Engineer: Which surface of the target does this minibinder cover? The target is a helix-turn-helix transcriptional regulator from Burkholderia, possibly just one domain of it.

Target: MAILIEHEIKTLGQLRPILRGFRKSAGLTQAMLASRLGVTQQTYAQFEANPASASVERLFKVLRALDIELTLTLTQVYAAPAGKDKGEVCALYTPPSPRDSGDTSIP

Starting binder: GPPPPRIPPSNEFDEKAGQYNFSAEFFDAIDGKTKTIAFTESELEAKSEEELVASVPGVKDKKILRAAIEFMKKQVLPD

The two are predicted to dock like this:
């Protein structure tokens, strides 16, 4: 059974556990991922220990090697039109009413 | 088939405690309710998956619960 893991990132401090988690979920050691990236294990370990200080280029190469998609969402400009596919709503809506009828898992 | 279950995990560094706190929100397919679980980095390090599952008996869908806990542990534990 497949489970989709989708992590919101709001601060750079969140990256280290996320990247470690995704790497380990892919079944990769730091040495294995470093080999795929063409760098030393030490170089990859330094990146994973502090990804916030790395270049965007290095981050993007790591994401691609892990098959992680980067999605950018603009939430504040479109907070309240009727359509309601904006992320802010997910954190604030009342579960019983919209969940029952709006749960997209119901055929 | 149906869409795969989703686990939208989150983390936050607690500066006062000097550790990460982890949470996840997911749909419990057994009782039809949305559940939220949360564990500190120390709890994820110290307790087994079984102990963590037992600590949240209100979650009926054990498959998605274990998947969420496993991902949290992968973020915390060494290789």
């Amino acid at each position: 059974m497949a489970i989709l893991i989708e992590h919101e990132i709001k601060t750079l401090g969140q990256l280290r556990p996320i990247l470690r988690g995704f790497r380990k979920s892919a079944g990769l050691t730091q040495a294995m991922l470093a080999s795929r990236l063409g760098v030393t294990q030490q170089t990859y370990a330094q990146f994973e220990a502090n990804p916030a200080s790395a270049s965007v280029e290095r981050l993007f190469k790591v994401l691609r090697a892990l098959d992680i998609e980067l999605t950018l969402t603009l939430t504040q400009v479109y907070a309240a039109p009727a359509g309601k596919d904006k992320g802010e709503v997910c954190a604030l809506y009342t579960p019983p009413s919209p969940r029952d009828s709006g749960d997209t898992s119901i055929p | 088939g149906p869409p795969p279950p989703r686990i939208p995990p989150s983390n936050e560094f607690d500066e006062k405690a000097g550790q990460y706190n982890f949470s996840a929100e997911f749909f419990d397919a057994i009782d039809g309710k949305t559940k939220t679980i949360a564990f500190t980095e120390s709890e994820l390090e110290a307790k087994s998956e079984e102990e963590l599952v037992a600590s949240v008996p209100g979650v009926k869908d054990k498959k998605i619960l274990r998947a969420a806990i496993e991902f949290m542990k992968k973020q915390v534990l060494p290789d």

Analyst: It covers the target's N-terminal stretch, M1 to E8, and a helical face from G13 to S25. The binder's N-terminal loop runs along the first, while its strands and third helix meet the second. All structures and binding effects here are computed rather than measured, so they may be mistaken.

Engineer: With the starting binder as the baseline, what does R6S do in that loop?

Analyst: It is predicted to impair binding. R6 lies against target L4 and forms a salt bridge with target E6. Serine is short and uncharged, so it probably loses both, though the mutant has no reliable pose.

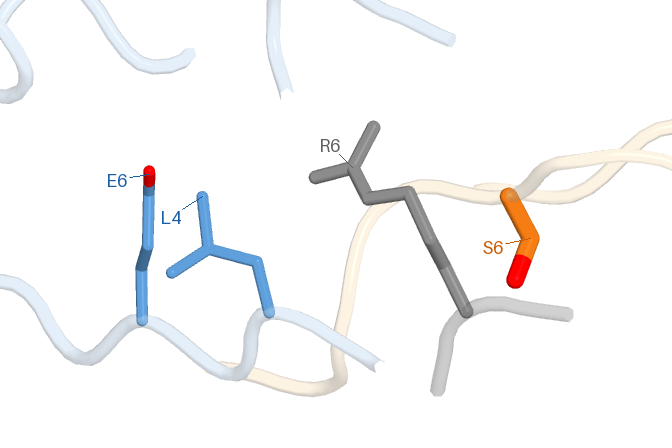
R6S beside target L4 and E6, with the old side chain gray, the new one orange and target residues blue. Only one of the repeated predictions is pictured each time, with dashes for its possible hydrogen bonds; the text counts only contacts that most of the models share.

Engineer: And P5L, next door?

Analyst: Predicted affinity hardly moves. As the pose shifts, leucine adds a backbone hydrogen bond with target A2 but gives up proline's contact with target M1, perhaps an even trade.

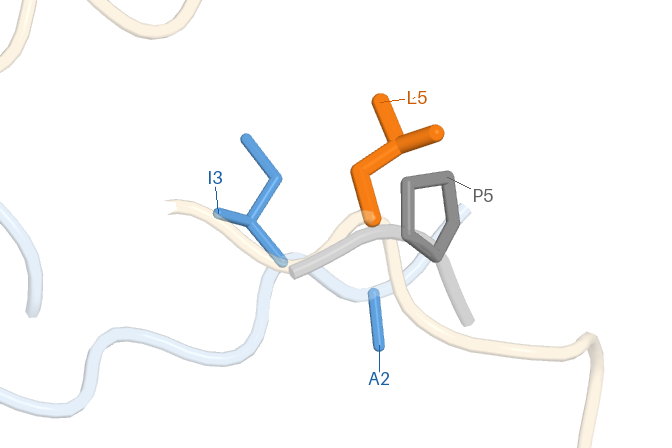
P5L near target A2 and I3, with the old binder overlaid on the new pose.

Engineer: What about K74Y in the third helix?

Analyst: No real change is expected. Both residues rest against target K24 and S25, and the hydrogen bond to target K24 uses the binder's backbone, so it needs no lysine.

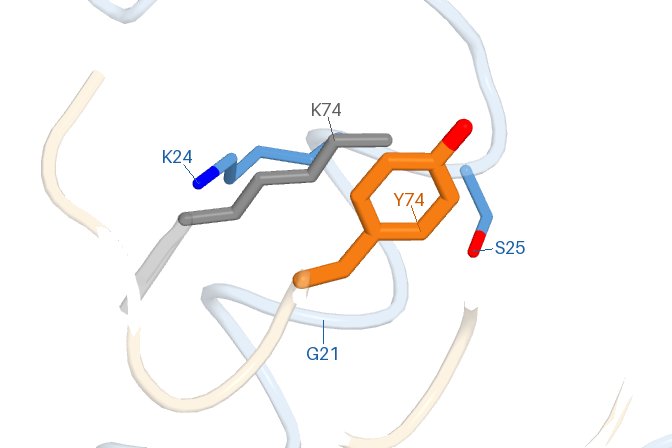
K74Y with target G21, K24 and S25.

Engineer: How does S10H/L77Y fare?

Analyst: Predicted affinity falls. S10, in the first strand, only grazes target H7 and Q14, while the backbone of L77, in the tail, bonds to target K24. The mutant cannot be placed confidently, and neither larger side chain can be blamed alone.

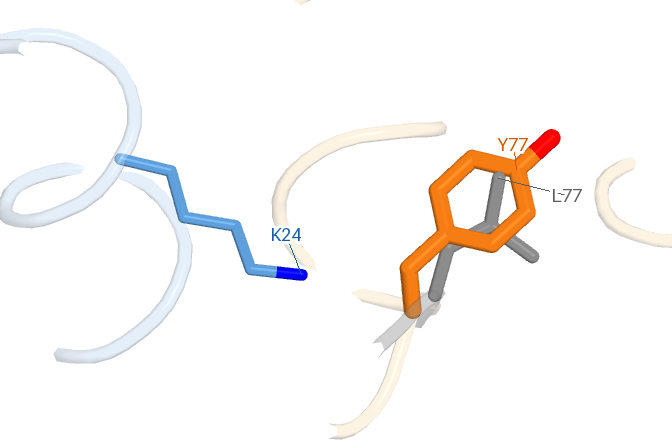
The L77Y substitution beside target K24.

Engineer: Back in the N-terminal loop, what about R6I/I7V?

Analyst: The pair is expected to hurt. Isoleucine cannot keep R6's salt bridge with target E6, and valine shortens a side chain that touches target I3. Either could matter, and the new pose is uncertain.

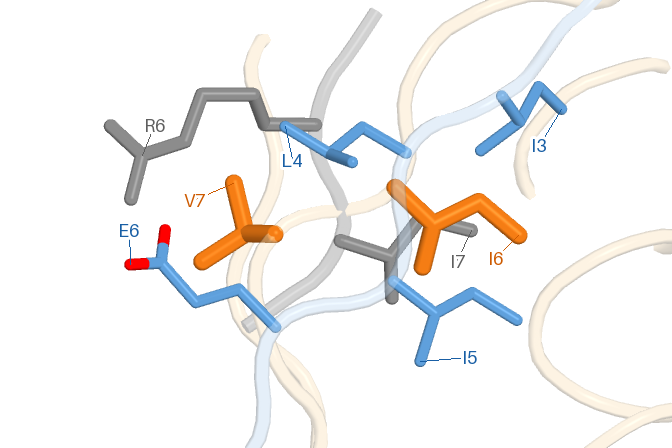
R6I/I7V overlaid on the earlier pose, with target I3, L4, I5 and E6.

Engineer: And Y20H in the second strand?

Analyst: It is predicted to weaken binding. Y20 covers target P17 and hydrogen-bonds to the backbone of target G13. The shorter histidine may not reach both, but there is no dependable pose to check.

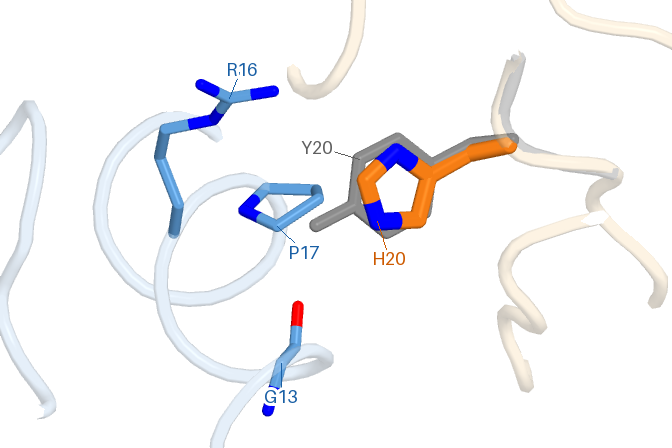
Y20H overlaid on the earlier pose, near target G13, R16 and P17.

Engineer: What does F22I do on the same strand?

Analyst: Predicted affinity drops. The binder's F22 also sits against target P17. Aromatic rings stack well on proline, and a branched isoleucine may fit less well, though its placement is unresolved.

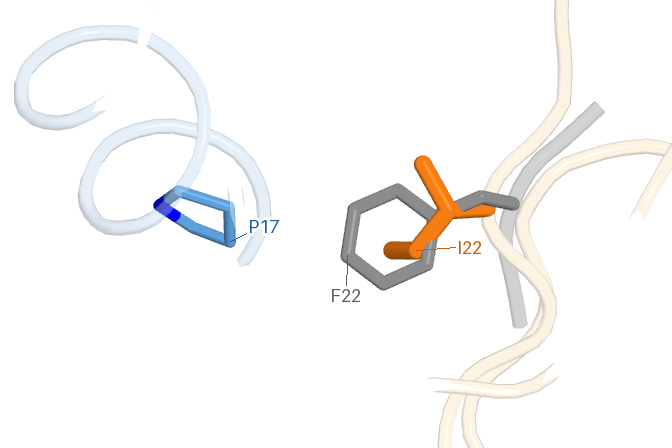
F22I overlaid on the earlier pose, beside target P17.

Engineer: How about P8R in the first strand?

Analyst: Predicted affinity rises sharply, and this mutant becomes the baseline. Proline only brushes target E6, whereas arginine forms a salt bridge with it, which plausibly explains the gain. Elsewhere, binder F71 picks up target I18, and binder P4 eases off target A2.

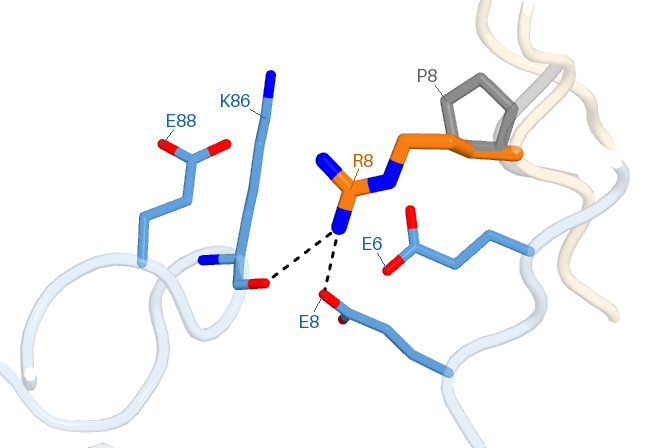
P8R with target E6, E8, K86 and E88.

Engineer: On that baseline, what does K63E do in the third helix?

Analyst: Predicted binding stays about level. Either residue only skims target M1, so the charge probably has little to act on.

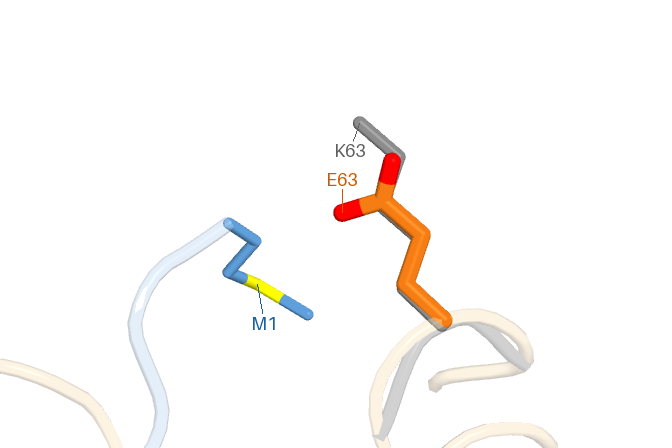
K63E beside target M1.

Engineer: And I7L/F71A?

Analyst: Little change is predicted. L7 keeps the backbone bonds to target L4 and E6 but leaves target I3. Alanine gives up F71's packing against target I5, I18, G21 and F22, and binder K74 loses its bond to target K24. The contacts don't explain why this costs so little.

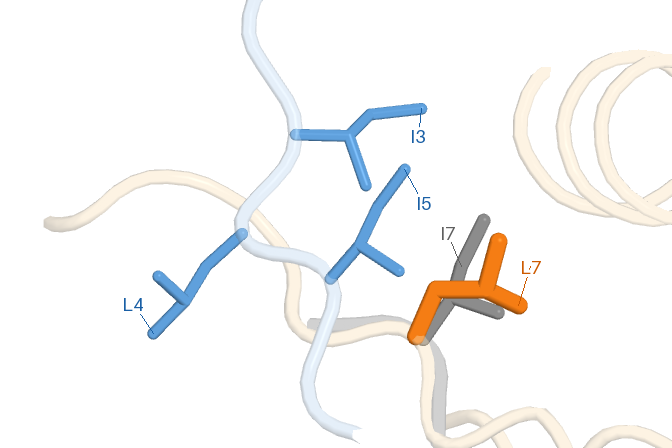
I7L near target I3, L4 and I5, with the old binder overlaid on the new pose.

Engineer: What happens with Q75V in the third helix?

Analyst: It is predicted to impair binding severely. Q75 touches target P17 and I18; valine keeps the first and adds a backbone bond to target R20. However, binder Y20 and F22 both leave target P17, N11 loses a hydrogen bond to target Q14, and D79 nears the like-charged target E48. That wider disruption probably accounts for the loss.

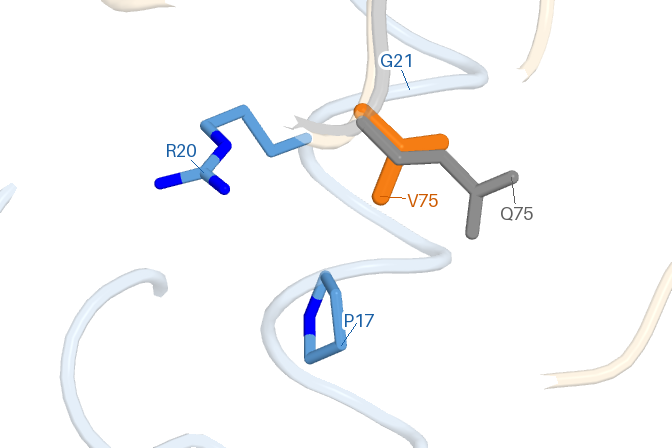
Q75V near target P17, R20 and G21, with the old binder overlaid on the new pose.

Engineer: And F71S by itself?

Analyst: That is expected to hurt. Small, polar serine leaves the ring's hydrophobic patch almost untouched, the pose shifts, and binder K74 loses its bond to target K24. Alanine is tolerated here alongside I7L, so ring loss is not the whole explanation. Serine's polarity may matter, or I7L may compensate.

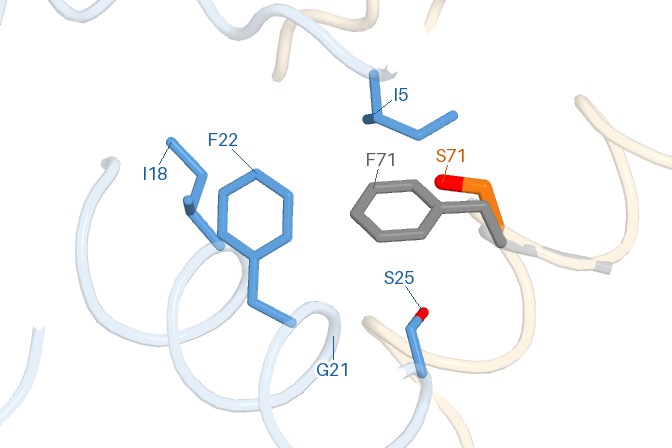
F71S with target I5, I18, G21, F22 and S25.

Engineer: What about A67I, one helical turn earlier?

Analyst: Predicted affinity is essentially unchanged. Isoleucine settles against target I3, which alanine scarcely reaches, while binder K74 loses touch with target S25.

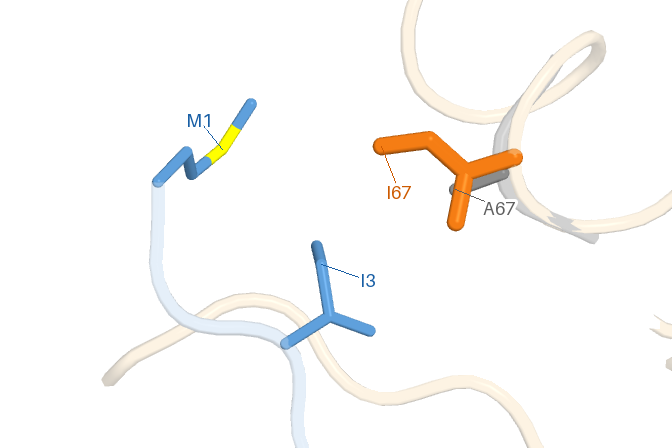
A67I near target M1 and I3.

Engineer: How does I7K/K63R compare?

Analyst: Binding is predicted to weaken. K7 keeps the backbone bonds and the contact with target I3, but R63 drifts from target M1. Binder N11 gains a hydrogen bond to target H7, while F71 loses target I5 and K74 loses target S25. A charge at position 7 may suit its hydrophobic neighbours poorly, though the substitutions aren't separated.

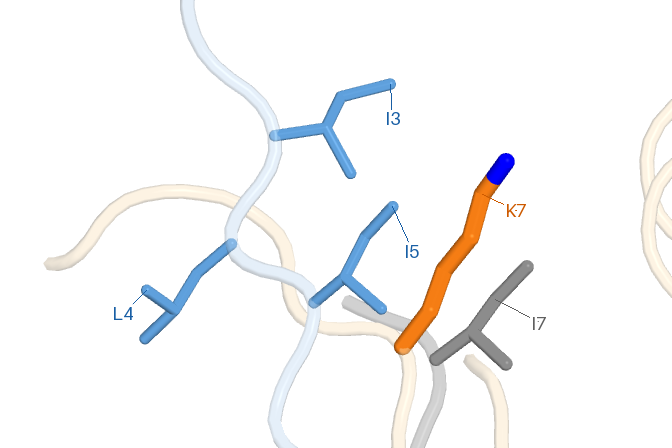
I7K beside target I3, L4 and I5.

Engineer: And P9N/K74Y?

Analyst: It is expected neither to help nor to hurt. P9 lies against target I5 and H7; asparagine keeps the latter and, having the backbone NH that proline lacks, pairs with the backbone of target E6 and E8. Y74 adds target G21 but loses the bond to target K24, and F71 leaves target I18. Gains and losses may cancel.

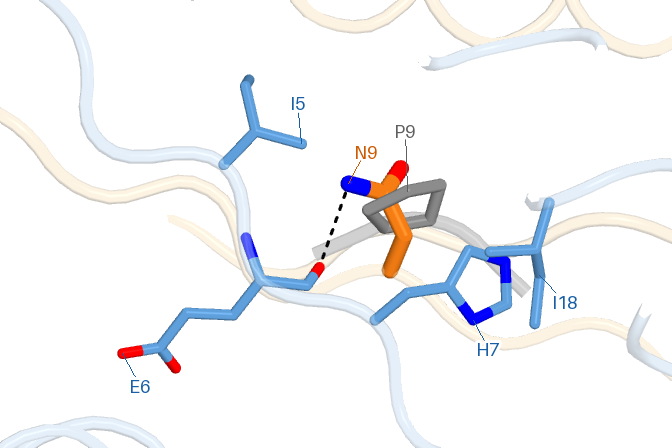
P9N with target I5, E6, H7 and I18.

Engineer: What does E25D do in the second strand?

Analyst: Predicted affinity holds steady. The charge is conserved, and neither residue makes lasting contact with the target.

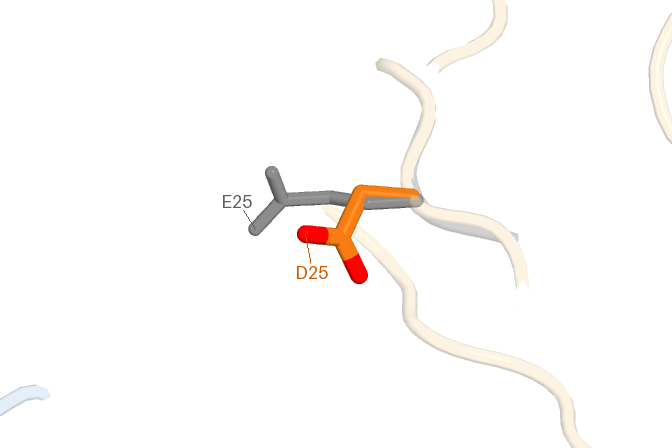
E25D, with the old binder overlaid on the new pose and no target residue close enough to draw.

Engineer: What about F22L/A67L?

Analyst: The prediction is about the same as for the baseline. L22 lets go of target P17, while L67 reaches target M1. Binder I7 also loses target I3, and K74 loses target S25. Unlike in F22I, losing the ring is tolerated here, perhaps because of leucine's shape, the second substitution or the presence of R8.

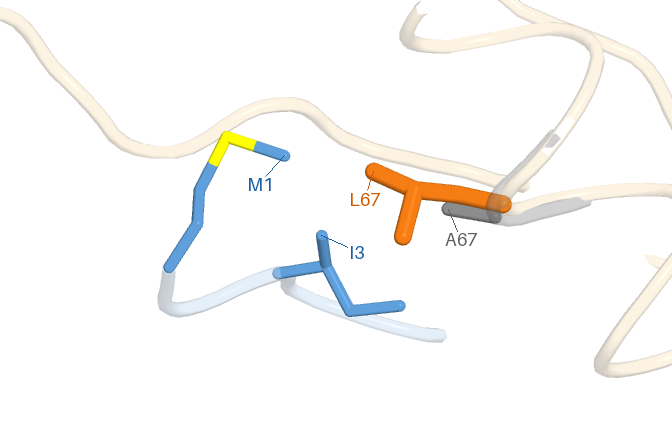
A67L near target M1 and I3.

Engineer: And P4M/K74L?

Analyst: This pair is predicted to improve binding and becomes the baseline. In the N-terminal loop, P4 hardly reaches target A2, whereas flexible methionine lies along the hydrophobic target A2, I3 and L4. L74 keeps lysine's contacts with target K24 and S25. The tail also engages target R20, through L77's backbone and a salt bridge from D79. Neither substitution can be credited alone.

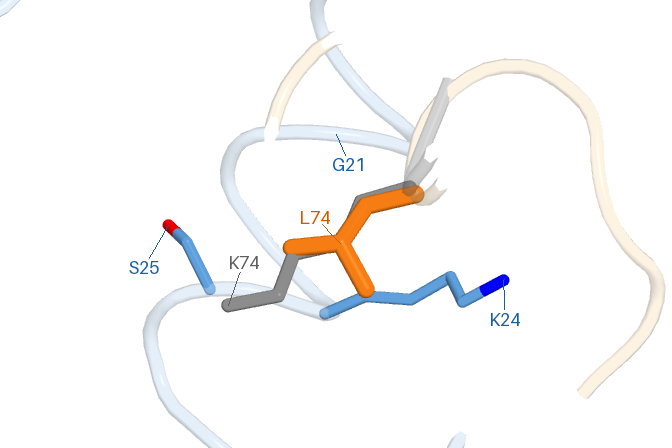
K74L with target G21, K24 and S25.

Engineer: What does K63E do in this setting?

Analyst: It leaves predicted affinity much as it is. K63 now rests against target M1, and glutamate does too, suggesting a contact indifferent to charge.

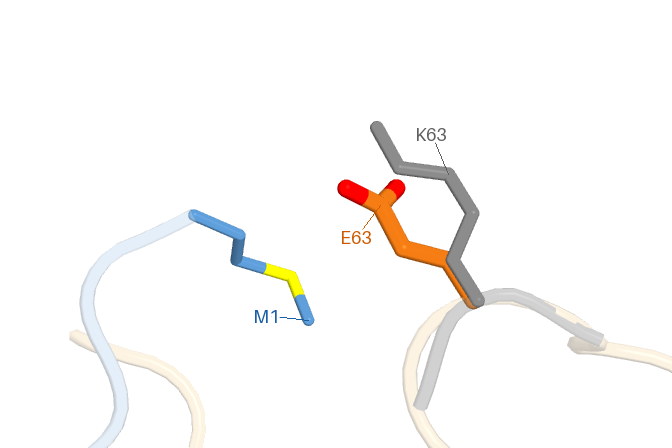
K63E next to target M1.

Engineer: Which design comes out best overall?

Analyst: The one carrying P4M/P8R/K74L. It is predicted to bind far better than the start, and its modelled interface is confident.

Final binder: GPPMPRIRPSNEFDEKAGQYNFSAEFFDAIDGKTKTIAFTESELEAKSEEELVASVPGVKDKKILRAAIEFMKLQVLPD

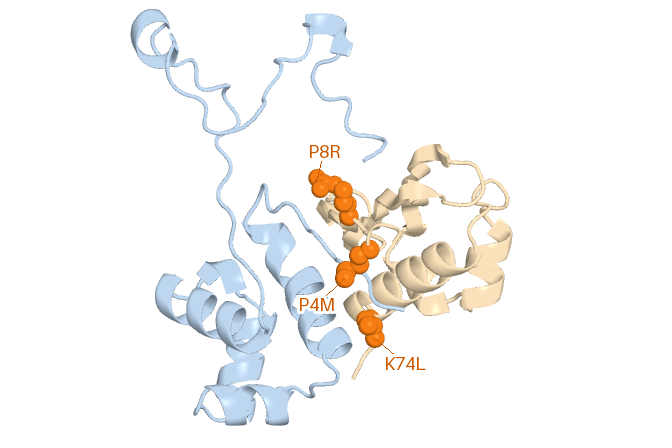
The final complex, with the target pale blue, the binder pale orange and side chains that differ from the start as orange spheres.

Engineer: So what does this target want from a binder?

Analyst: The predictions favor a loop that pairs its backbone with the target's N-terminal stretch through positions 5 and 7, with arginines at 6 and 8 facing target E6. R8 is the clearest single gain, and in the best design it also reaches target E8. Hydrophobic side chains at 4 and 7 suit target A2 to L4, though that evidence comes from paired substitutions.

On the helical face, they favor keeping Y20 and Q75 against target P17, with N11 bonded to target Q14. F22 and F71 add packing, although each can be replaced in a double mutant. In the best design, the tail holds target R20, R23 and K24 through backbone bonds and the acidic D79. Binder positions 25, 63, 67 and 74 accept the substitutions tried.

The predictions argue most strongly against valine at 75. They also disfavor removing R6, histidine at 20, isoleucine at 22, serine at 71, and the pairs S10H/L77Y and I7K/K63R.